The target was the N-terminal SAM-like domain of a phage integrase from Actinomycetes.

Target sequence: MKREAVIKKIKKEAIRQGLEFRREESTRHTRIYVGAFWSNLGRHSEIDDVTVKKFFNQFQDVLGKGWWR

Starting antibody Fv, with heavy (H:) and light (L:) chains each numbered sequentially: VH: EVQLVQSGAEVKKPGASVKVSCKASGYNLAKDFIHWVRQAPGQGLEWIGGIFPLRGTAKYRQKFQGRVTMTADTSTSTVYMELSSLRSEDTAVYYCARQGFLFSPYTPSLYIDVWGQGTLVTVSS VL: DVQVTQSPSSLSASVGDRVTITCRSSQSIDDEYSNYLLSWYLHKPGKAPQLLIYETSNRLSGVPDRFSGSGSGTDFTLTISSLQPEDFATYYCMQQDRTPYTFGQGTKVEIK

A model of the two together, with the target as the first chain:
């Protein structure tokens, strides 16, 4: 999955739930915030399905279990 | 004005449980992470855990795991902390506090900005 | 767990004095984004804690400019440039880089 598609999917769901979305850039990562919850995403342009699922799971406490499904 | 208003002081015996409430006025707290922090007499501030009310998702400091339960009622804009198997060491002022955000593209902002007035819990035999 | 240790545990000072309080974390606070999640609180008996400084160096709106924060990595400092009567309190640093969130032991600032 494209890196920007991963970020866009998180952003769309945060907005749908009325939650704040923010990103911060560094040379090694993008930090993605949904409200007070955050996680770092590496800068690889393509992300394998396992890594995508793990990253989406890092937001389940704020967006809900299986929110990306 | 945003305020967090806590339930009143409690006196408990060892082995009992206490449930402290924290109600937001001026807004609904459903989408905020709410921390619980305590201060025992002569001691510093100690983070107990917190809850995200919209999901009911709680995080607890390991020390309290198994004795603490945090819940929320978003319809009344209220969170609760229940601490069981009370000991004299649990005598403290208990605070709820809101995780604040200043979301702009130019200002990162994770901080605790609004605190409840505190609830004294006394555990004595 | 990240432990944060304050020094000194207490100090005595006069109105007008410059006061410096340090906070050291047991692990480096994330500096990749230059927004180190380390905050400073003022706490007076019978009152709720008050946020002074967030993300190391940002004053909360309404906090007087005599309060300043600095630091990076493991070492952080709160400075009060000219102590005022209302500044006699206990000060805490807190890290929010990772759970469990932790406070320093506190620094009690007393009138000399």
């Amino acid at each position: 999955m494209k890196r920007e598609a991963v970020i866009k999917k998180i952003k769309k769901e945060a907005i749908r739930q009325g939650l704040e979305f923010r990103r911060e850039e560094s040379t090694r990562h993008t930090r993605i915030y949904v409200g007070a919850f955050w996680s770092n995403l590496g800068r690889h342009s393509e992300i394998d399905d396992v890594t995508v699922k793990k990253f989406f799971n890092q937001f389940q406490d704020v967006l809900g279990k299986g929110w990306w499904r | 004005e945003v305020q967090l208003v806590q339930s009143g002081a409690e006196v408990k015996k060892p082995g009992a449980s206490v449930k402290v409430s924290c109600k937001a006025s001026g807004y609904n707290l459903a989408k905020d992470f709410i921390h619980w922090v305590r201060q025992a007499p002569g001691q510093g501030l100690e983070w107990i855990g917190g809850i995200f009310p919209l999901r009911g998702t709680a995080k607890y400091r390991q020390k309290f795991q198994g004795r603490v339960t945090m819940t929320a009622d978003t319809s009344t804009s209220t969170v609760y902390m229940e601490l069981s198997s009370l000991r004299s060491e649990d005598t403290a002022v208990y605070y709820c506090a809101r995780q604040g955000f200043l979301f702009s593209p130019y200002t990162p902002s994770l901080y605790i900005d609004v605190w409840g007035q505190g609830t004294l819990v006394t555990v004595s035999s | 767990d990240v432990q944060v240790t304050q020094s000194p545990s207490s100090l005595s000072a006069s109105v007008g004095d410059r006061v410096t309080i340090t906070c050291r974390s047991s692990q480096s606070i994330d500096d990749e984004y230059s927004n180190y999640l380390l905050s400073w609180y003022l706490h007076k008996p019978g009152k709720a804690p008050q946020l002074l400084i967030y993300e190391t160096s940002n004053r909360l709106s309404g906090v007087p400019d005599r309060f300043s924060g600095s630091g990076s990595g493991t070492d952080f400092t709160l400075t009060i440039s000219s102590l005022q009567p209302e500044d006699f309190a206990t000060y805490y640093c807190m890290q929010q880089d990772r759970t469990p969130y932790t406070f320093g032991q506190g620094t009690k600032v007393e009138i000399k």

All structures and outcomes here were computed rather than measured, with each effect drawn from comparing predicted interfaces.

## Variant 1: H:F52M/H:Q99W

Our model estimated that H:F52M/H:Q99W diminished binding relative to the starting design, which remained the reference. H:Phe52 in CDR-H2 had rested against target Phe37 and Val62, while H:Gln99 in CDR-H3 had only grazed target Ala36. The variant could not be placed reliably, so either the lost ring or the bulky tryptophan may have been responsible.

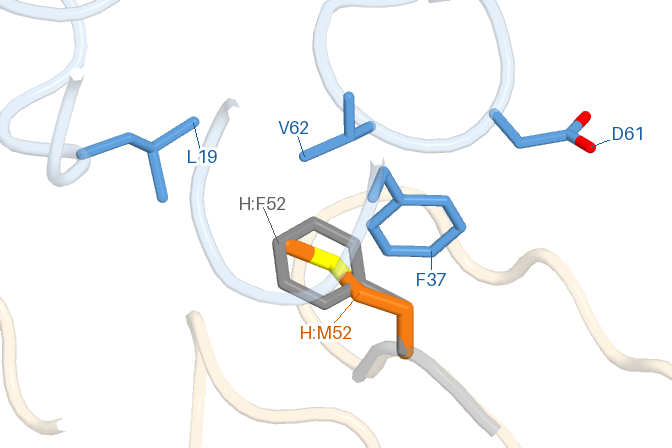
H:F52M overlaid on the reference pose near target Phe37 and Val62, with the old side chain gray, the new one orange and target residues blue. Each close-up shows one of several predicted models, with close polar atoms joined by dashes; the text goes by what most predictions agree on, which may be fewer bonds.

## Variant 2: H:P108L/H:L110Y

The change was H:P108L/H:L110Y, and the predicted hold on the target was looser. In CDR-H3, H:Pro108 had lain against target Arg22 and Glu24, and H:Leu110 against target Tyr33 and Ala36. Larger side chains may have crowded this surface, although there was no dependable pose to inspect.

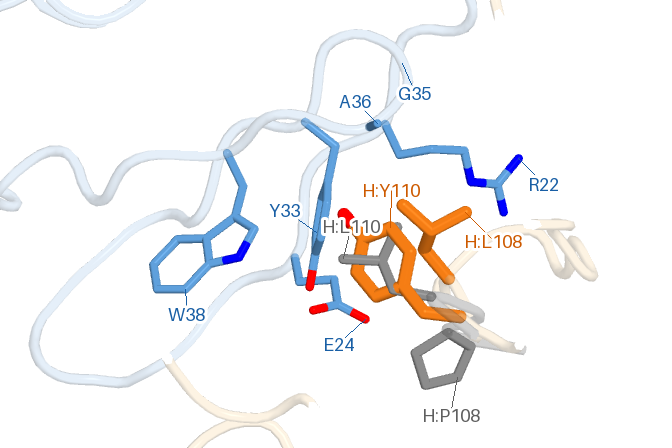
H:P108L/H:L110Y beside target Arg22, Glu24, Tyr33 and Ala36.

## Variant 3: H:F33I/L:E32Q

Modeled here was H:F33I/L:E32Q, which appeared to leave binding about the same, so the reference stood. In CDR-H1, H:Ile33 kept the phenylalanine's contact with target Phe37 and added Ala36. In CDR-L1, L:Gln32 gave up the glutamate's hydrogen bonds to target Ser26 and His29, and some contacts elsewhere also disappeared. Either those interactions mattered little or the isoleucine compensated.

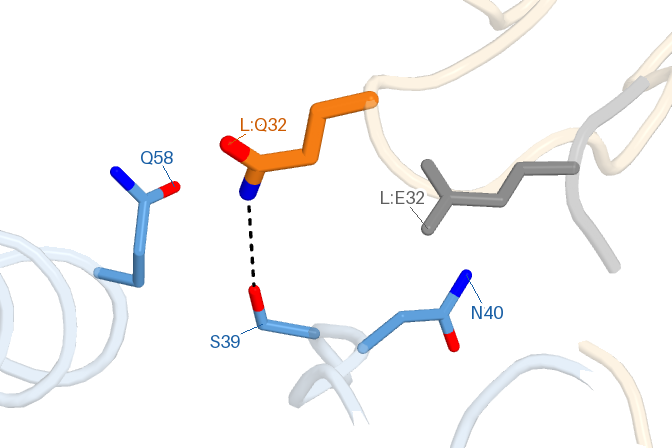
L:E32Q near target Ser39, Asn40 and Gln58, with the reference overlaid on the new pose.

## Variant 4: H:K31Y/H:L110F/L:E32S/L:N35T

By our model's estimate, H:K31Y/H:L110F/L:E32S/L:N35T weakened binding. H:Lys31 had hydrogen-bonded to the target backbone at Gln17 and Gly18, and L:Asn35 to target Glu24 and Tyr33. Replacing them while shortening L:Glu32 and enlarging H:Leu110 left no trustworthy pose, and no single cause could be identified.

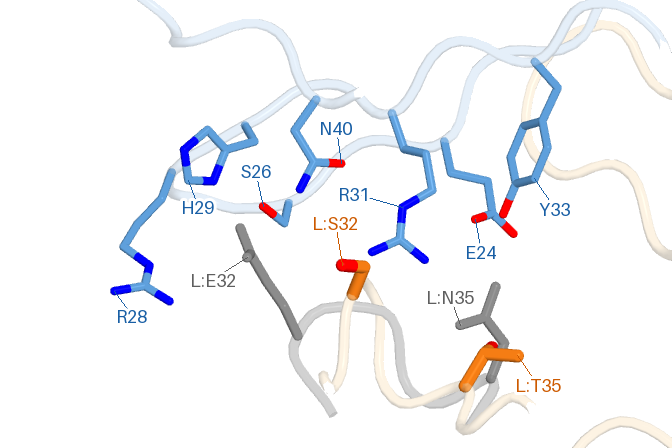
L:E32S/L:N35T overlaid on the reference pose near target Glu24, Ser26, His29 and Tyr33.

## Variant 5: H:T57S/L:E32D

With H:T57S/L:E32D, the computed hold on the target loosened. H:Thr57 in CDR-H2 had touched target Asp61 and bonded to its backbone, while L:Glu32 had reached target Ser26 and His29. Each substitution kept the functional group but removed a carbon, perhaps costing packing or reach. The pose was too uncertain to tell.

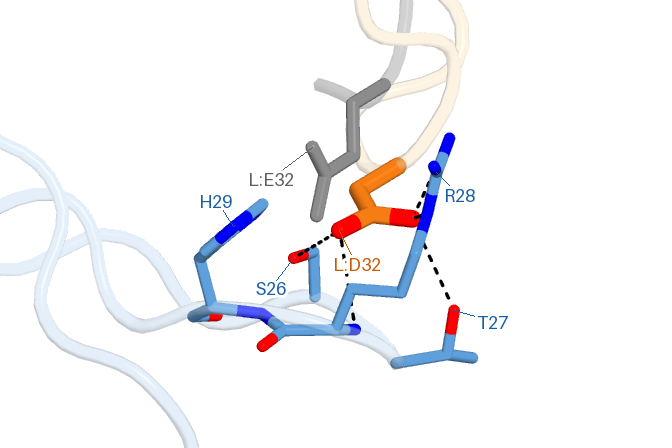
L:E32D beside the target loop from Ser26 to His29.

## Variant 6: H:T107R/L:Y33F/L:S34G/L:T99S

When H:T107R/L:Y33F/L:S34G/L:T99S was modeled, it appeared to enhance binding, and it became the reference. Without the tyrosine hydroxyl, L:Phe33 lost a hydrogen bond to target Asn40. Its ring still lay against target Glu24, Glu25, Ser26, His29 and Arg31, and now also against Thr30 and Asn40.

H:Arg107 only brushed target Glu24, and L:Gly34 and L:Ser99 made no steady contact. A better-seated ring was a plausible explanation, though glycine might also have helped the loop settle.

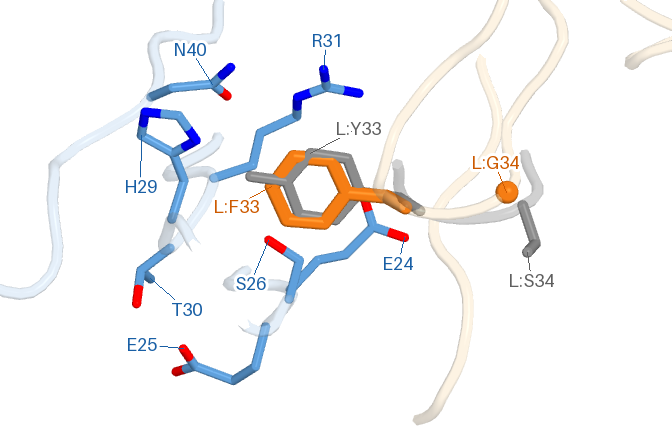
L:Y33F/L:S34G among target Glu24, His29, Thr30, Arg31 and Asn40.

## Variant 7: H:R107T/H:P108S

Our model estimated that H:R107T/H:P108S boosted binding, making this the new reference. Proline had offered only packing, whereas H:Ser108 hydrogen-bonded to target Arg22 and Glu24 and stayed against target Tyr33. Nearby, H:Phe103 gained contact with target Arg22 and Tyr33, and the H:Ser104 backbone bonded to that arginine.

A small hydroxyl side chain probably suited this charged strand. Restoring H:Thr107 also removed a positive charge near target Arg22, so the credit could not be divided.

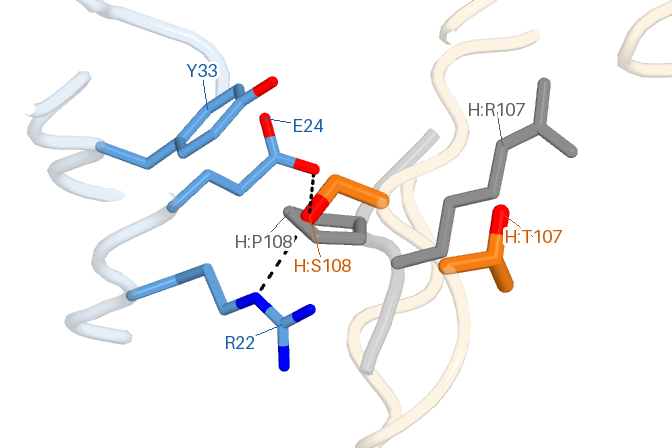
H:R107T/H:P108S beside target Arg22, Glu24 and Tyr33.

## Variant 8: H:F52L/L:N35Q

The change was H:F52L/L:N35Q, and the predicted hold was far looser. H:Leu52 still met target Phe37 and Val62, but neighboring H:Arg55 lost contact with target Asp61 and Gly64. The longer L:Gln35 kept a hydrogen bond to target Tyr33 while trading Glu24 for Arg31. Shape and length may have mattered even where the chemistry was conserved.

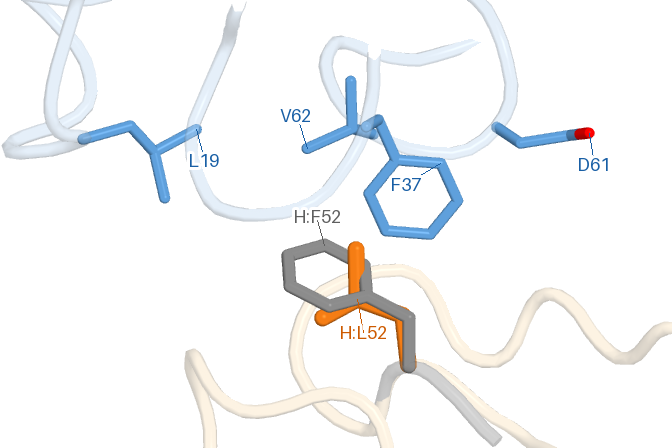
H:F52L among target Leu19, Phe37, Asp61 and Val62.

## Variant 9: H:Q99D/H:S109D/L:F33Y/L:G34S

Modeled next was H:Q99D/H:S109D/L:F33Y/L:G34S, which appeared to impair binding severely. The antibody took a different pose, in which L:Tyr33 met target Glu4 and the new aspartates lightly touched target Arg16 and Lys12. Added negative charge may have been unwelcome at a site containing target Glu20 and Glu24, but the light-chain reversions could also have contributed.

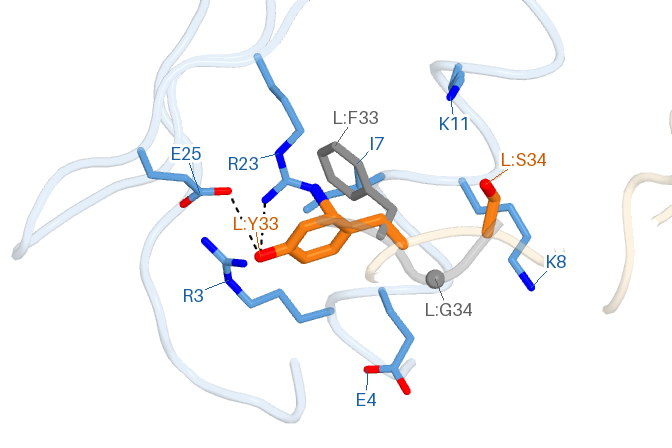
L:F33Y/L:G34S near target Glu4 and Lys8, with the reference overlaid on the new pose.

## Variant 10: H:T57L/H:T107A/L:F33M/L:N35S

Our model estimated that H:T57L/H:T107A/L:F33M/L:N35S greatly diminished binding. In a shifted pose, H:Leu57 lost the threonine's bond to the target Asp61 backbone, while H:Ala107 stayed peripheral. L:Met33 missed target His29, Thr30 and Asn40, and L:Ser35 lost the bonds to target Glu24 and Tyr33. Methionine probably could not cover what a flat ring had, and serine may have been too short.

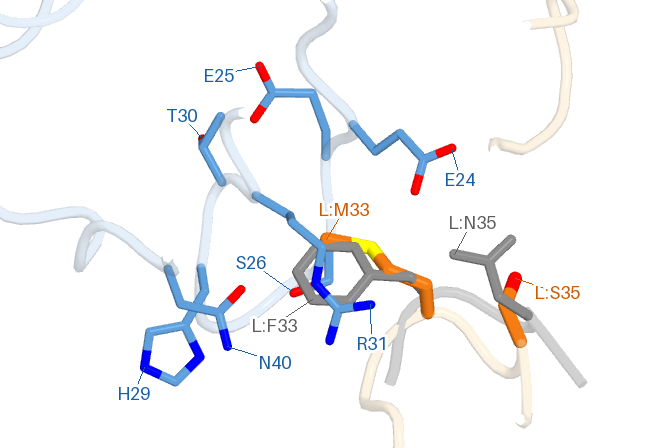
L:F33M/L:N35S near target Glu24, Ser26, His29 and Arg31.

## Variant 11: H:F33D/H:R55S/H:F103Y/L:N35Q

After H:F33D/H:R55S/H:F103Y/L:N35Q, the expected hold was much looser, and no reliable pose emerged. H:Phe33 had leaned on target Phe37, a nonpolar partner unlikely to suit aspartate. H:Arg55 had bonded to target Gln17 and the Val62 backbone, probably beyond serine's reach. H:Phe103 had covered target Glu20, Arg22 and Tyr33, but the effects of its new hydroxyl and of L:Gln35 could not be separated from the rest.

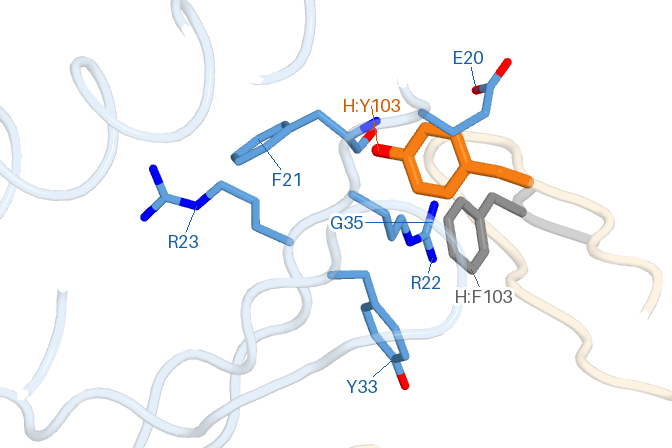
H:F103Y overlaid on the reference pose near target Glu20, Arg22 and Tyr33.

## Variant 12: H:S108P/L:F33Y

The double reversion H:S108P/L:F33Y was modeled, and it appeared to impair binding greatly. H:Pro108 stayed against target Glu24 and Tyr33 but lost the serine's hydrogen bonds. L:Tyr33 kept the ring's contacts and added bonds to target Asn40 and the Arg31 backbone. Those gains may have been outweighed by losing the serine, or by the cost of stripping water from the tyrosine hydroxyl.

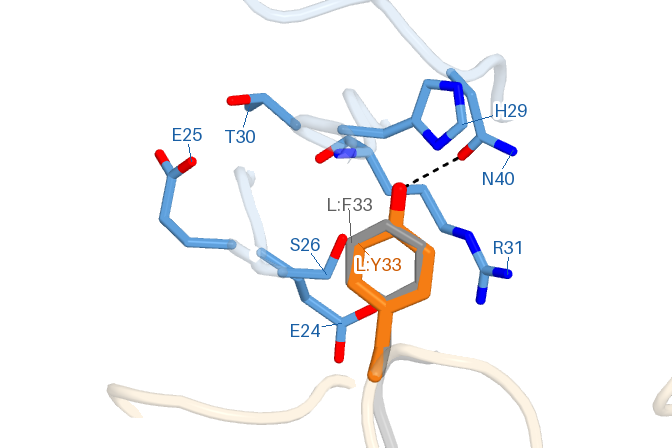
L:F33Y among target Glu24, His29, Arg31 and Asn40.

## Variant 13: H:F101I/L:D97A

By our model's estimate, H:F101I/L:D97A sharply reduced binding. H:Phe101 in CDR-H3 had spanned target Glu20, Gly35 and Ala36, whereas isoleucine met target Tyr33 instead. The pose shifted, and H:Phe52 came away from target Phe37. L:Asp97 in CDR-L3 had only skimmed target Trp38, making the lost ring the likelier, though unproven, cause.

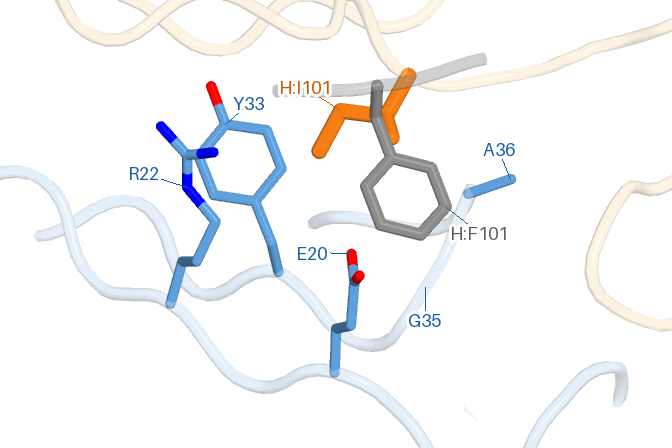
H:F101I near target Glu20, Tyr33, Gly35 and Ala36.

## Variant 14: H:F101V/L:E32S

The change was H:F101V/L:E32S, and the computed hold was far looser. Of the ring's partners, H:Val101 retained only target Ala36. L:Ser32 made faint contact with target Ser26 and His29, without the glutamate's hydrogen bonds. Both replacements seemed too short, and new contacts elsewhere with target Trp38 did not make up the difference.

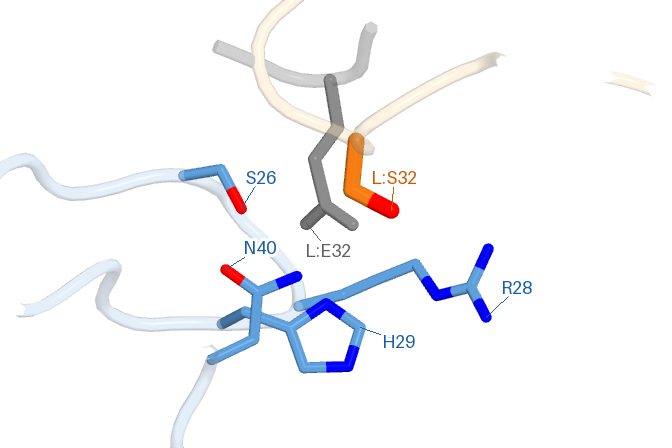
L:E32S beside target Ser26, Arg28, His29 and Asn40.

## Variant 15: H:F101Y/H:S104T

Modeled here was H:F101Y/H:S104T, which appeared to enhance binding and became the reference. H:Tyr101 preserved the ring's contacts with target Glu20, Gly35 and Ala36 and added a hydrogen bond to Glu20, whose carboxylate is a natural partner for a hydroxyl.

H:Thr104 kept its backbone bond to target Arg22, and the H:Thr107 backbone gained one. The tyrosine offered the simplest explanation, but the branched H:Thr104 may also have steadied CDR-H3.

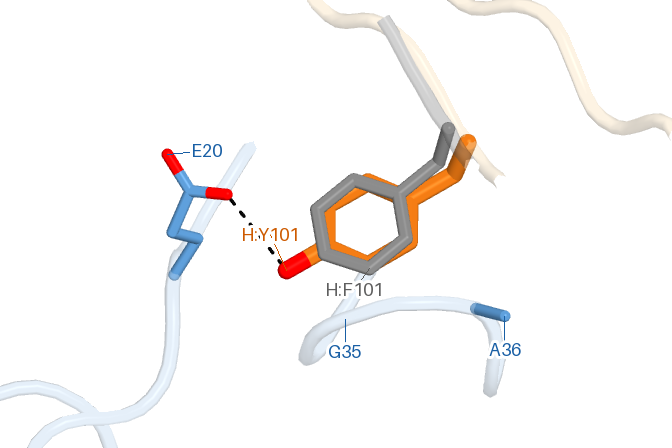
H:F101Y beside target Glu20, Gly35 and Ala36.

## Variant 16: L:F33M/L:N35I

Our model estimated that L:F33M/L:N35I greatly diminished binding. Methionine again missed target His29 and Thr30, and nonpolar isoleucine could not replace the asparagine's bond to target Glu24. L:Glu32 also lost bonds to target Ser26 and the His29 backbone, suggesting that these CDR-L1 residues held one another in place.

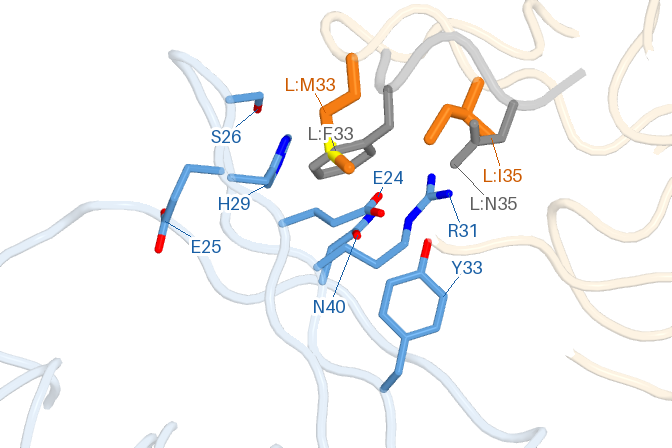
L:F33M/L:N35I near target Glu24, Ser26, His29 and Tyr33.

## Variant 17: H:F52L/H:Y101V/H:S108N/L:F33H

With H:F52L/H:Y101V/H:S108N/L:F33H, the predicted hold became much looser. The antibody sat differently, with H:Leu52 at target Gln17, H:Val101 at target Arg16, H:Asn108 at target Lys12 and L:His33 at target Glu4. Replacing three rings and the serine together probably left too little that fitted the original site.

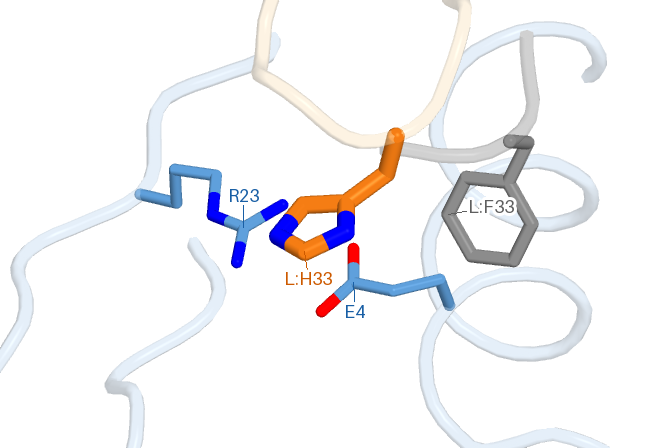
L:F33H near target Glu4 and Arg23, with the reference overlaid on the new pose.

## Variant 18: H:R55L/L:F33Y

When H:R55L/L:F33Y was modeled, it appeared to impair binding severely. H:Arg55 had lain along target Asp61, Val62 and Leu63, bonding to Gln17 and the Val62 backbone. In a different pose, leucine merely grazed target Gln17, and L:Tyr33 moved to target Glu4. The starting design had held the original site with that tyrosine, so losing the arginine's hydrogen-bond donors probably contributed to the move.

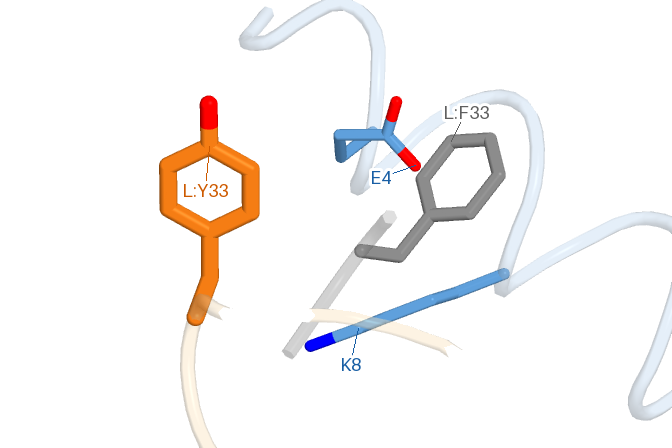
L:F33Y near target Glu4 and Lys8, with the reference overlaid on the new pose.

## What the target wanted

Variant 15 was the best overall. It carried H:F101Y/H:S104T/H:P108S/L:Y33F/L:S34G/L:T99S and was predicted to bind far better than the starting design, with moderate confidence in its interface.

Final sequence: VH: EVQLVQSGAEVKKPGASVKVSCKASGYNLAKDFIHWVRQAPGQGLEWIGGIFPLRGTAKYRQKFQGRVTMTADTSTSTVYMELSSLRSEDTAVYYCARQGYLFTPYTSSLYIDVWGQGTLVTVSS VL: DVQVTQSPSSLSASVGDRVTITCRSSQSIDDEFGNYLLSWYLHKPGKAPQLLIYETSNRLSGVPDRFSGSGSGTDFTLTISSLQPEDFATYYCMQQDRSPYTFGQGTKVEIK

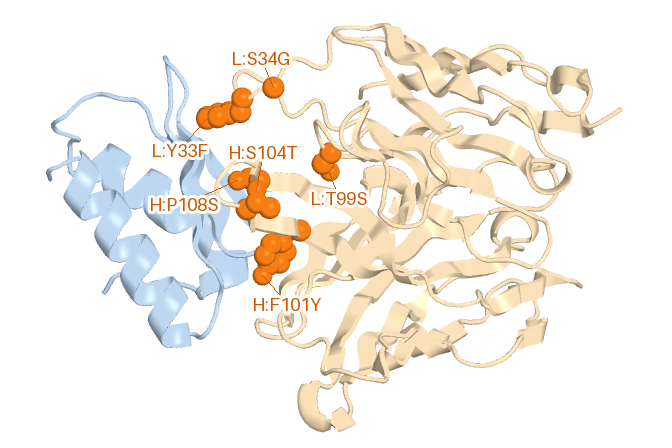
The final complex, with the target pale blue, the binder pale orange and side chains that differ from the start as orange spheres.

No substitution was tested alone, so individual preferences remained inferences. In CDR-H3, the predictions favored aromatic rings paired with hydrogen bonds: H:Tyr101 at target Glu20, H:Phe103 across target Glu20 to Arg22, and a small, polar H:Ser108 joining the loop backbone around target Arg22. In CDR-L1, they favored the plain ring of L:Phe33 against the target's Ser26 and His29 loop, with L:Asn35 bonding to target Glu24. L:Glu32 bonded to that loop too, though a variant with glutamine there was tolerated.

In CDR-H2, they favored keeping H:Phe52 against target Phe37 and Val62, the long donor side chain of H:Arg55 at target Gln17 and Val62, and H:Thr57 at target Asp61. They went against variants that swapped H:Phe52, H:Tyr101 or L:Phe33 for nonaromatic residues, replaced H:Arg55 or L:Asn35, enlarged H:Leu110 or added acidic residues to the heavy-chain loops.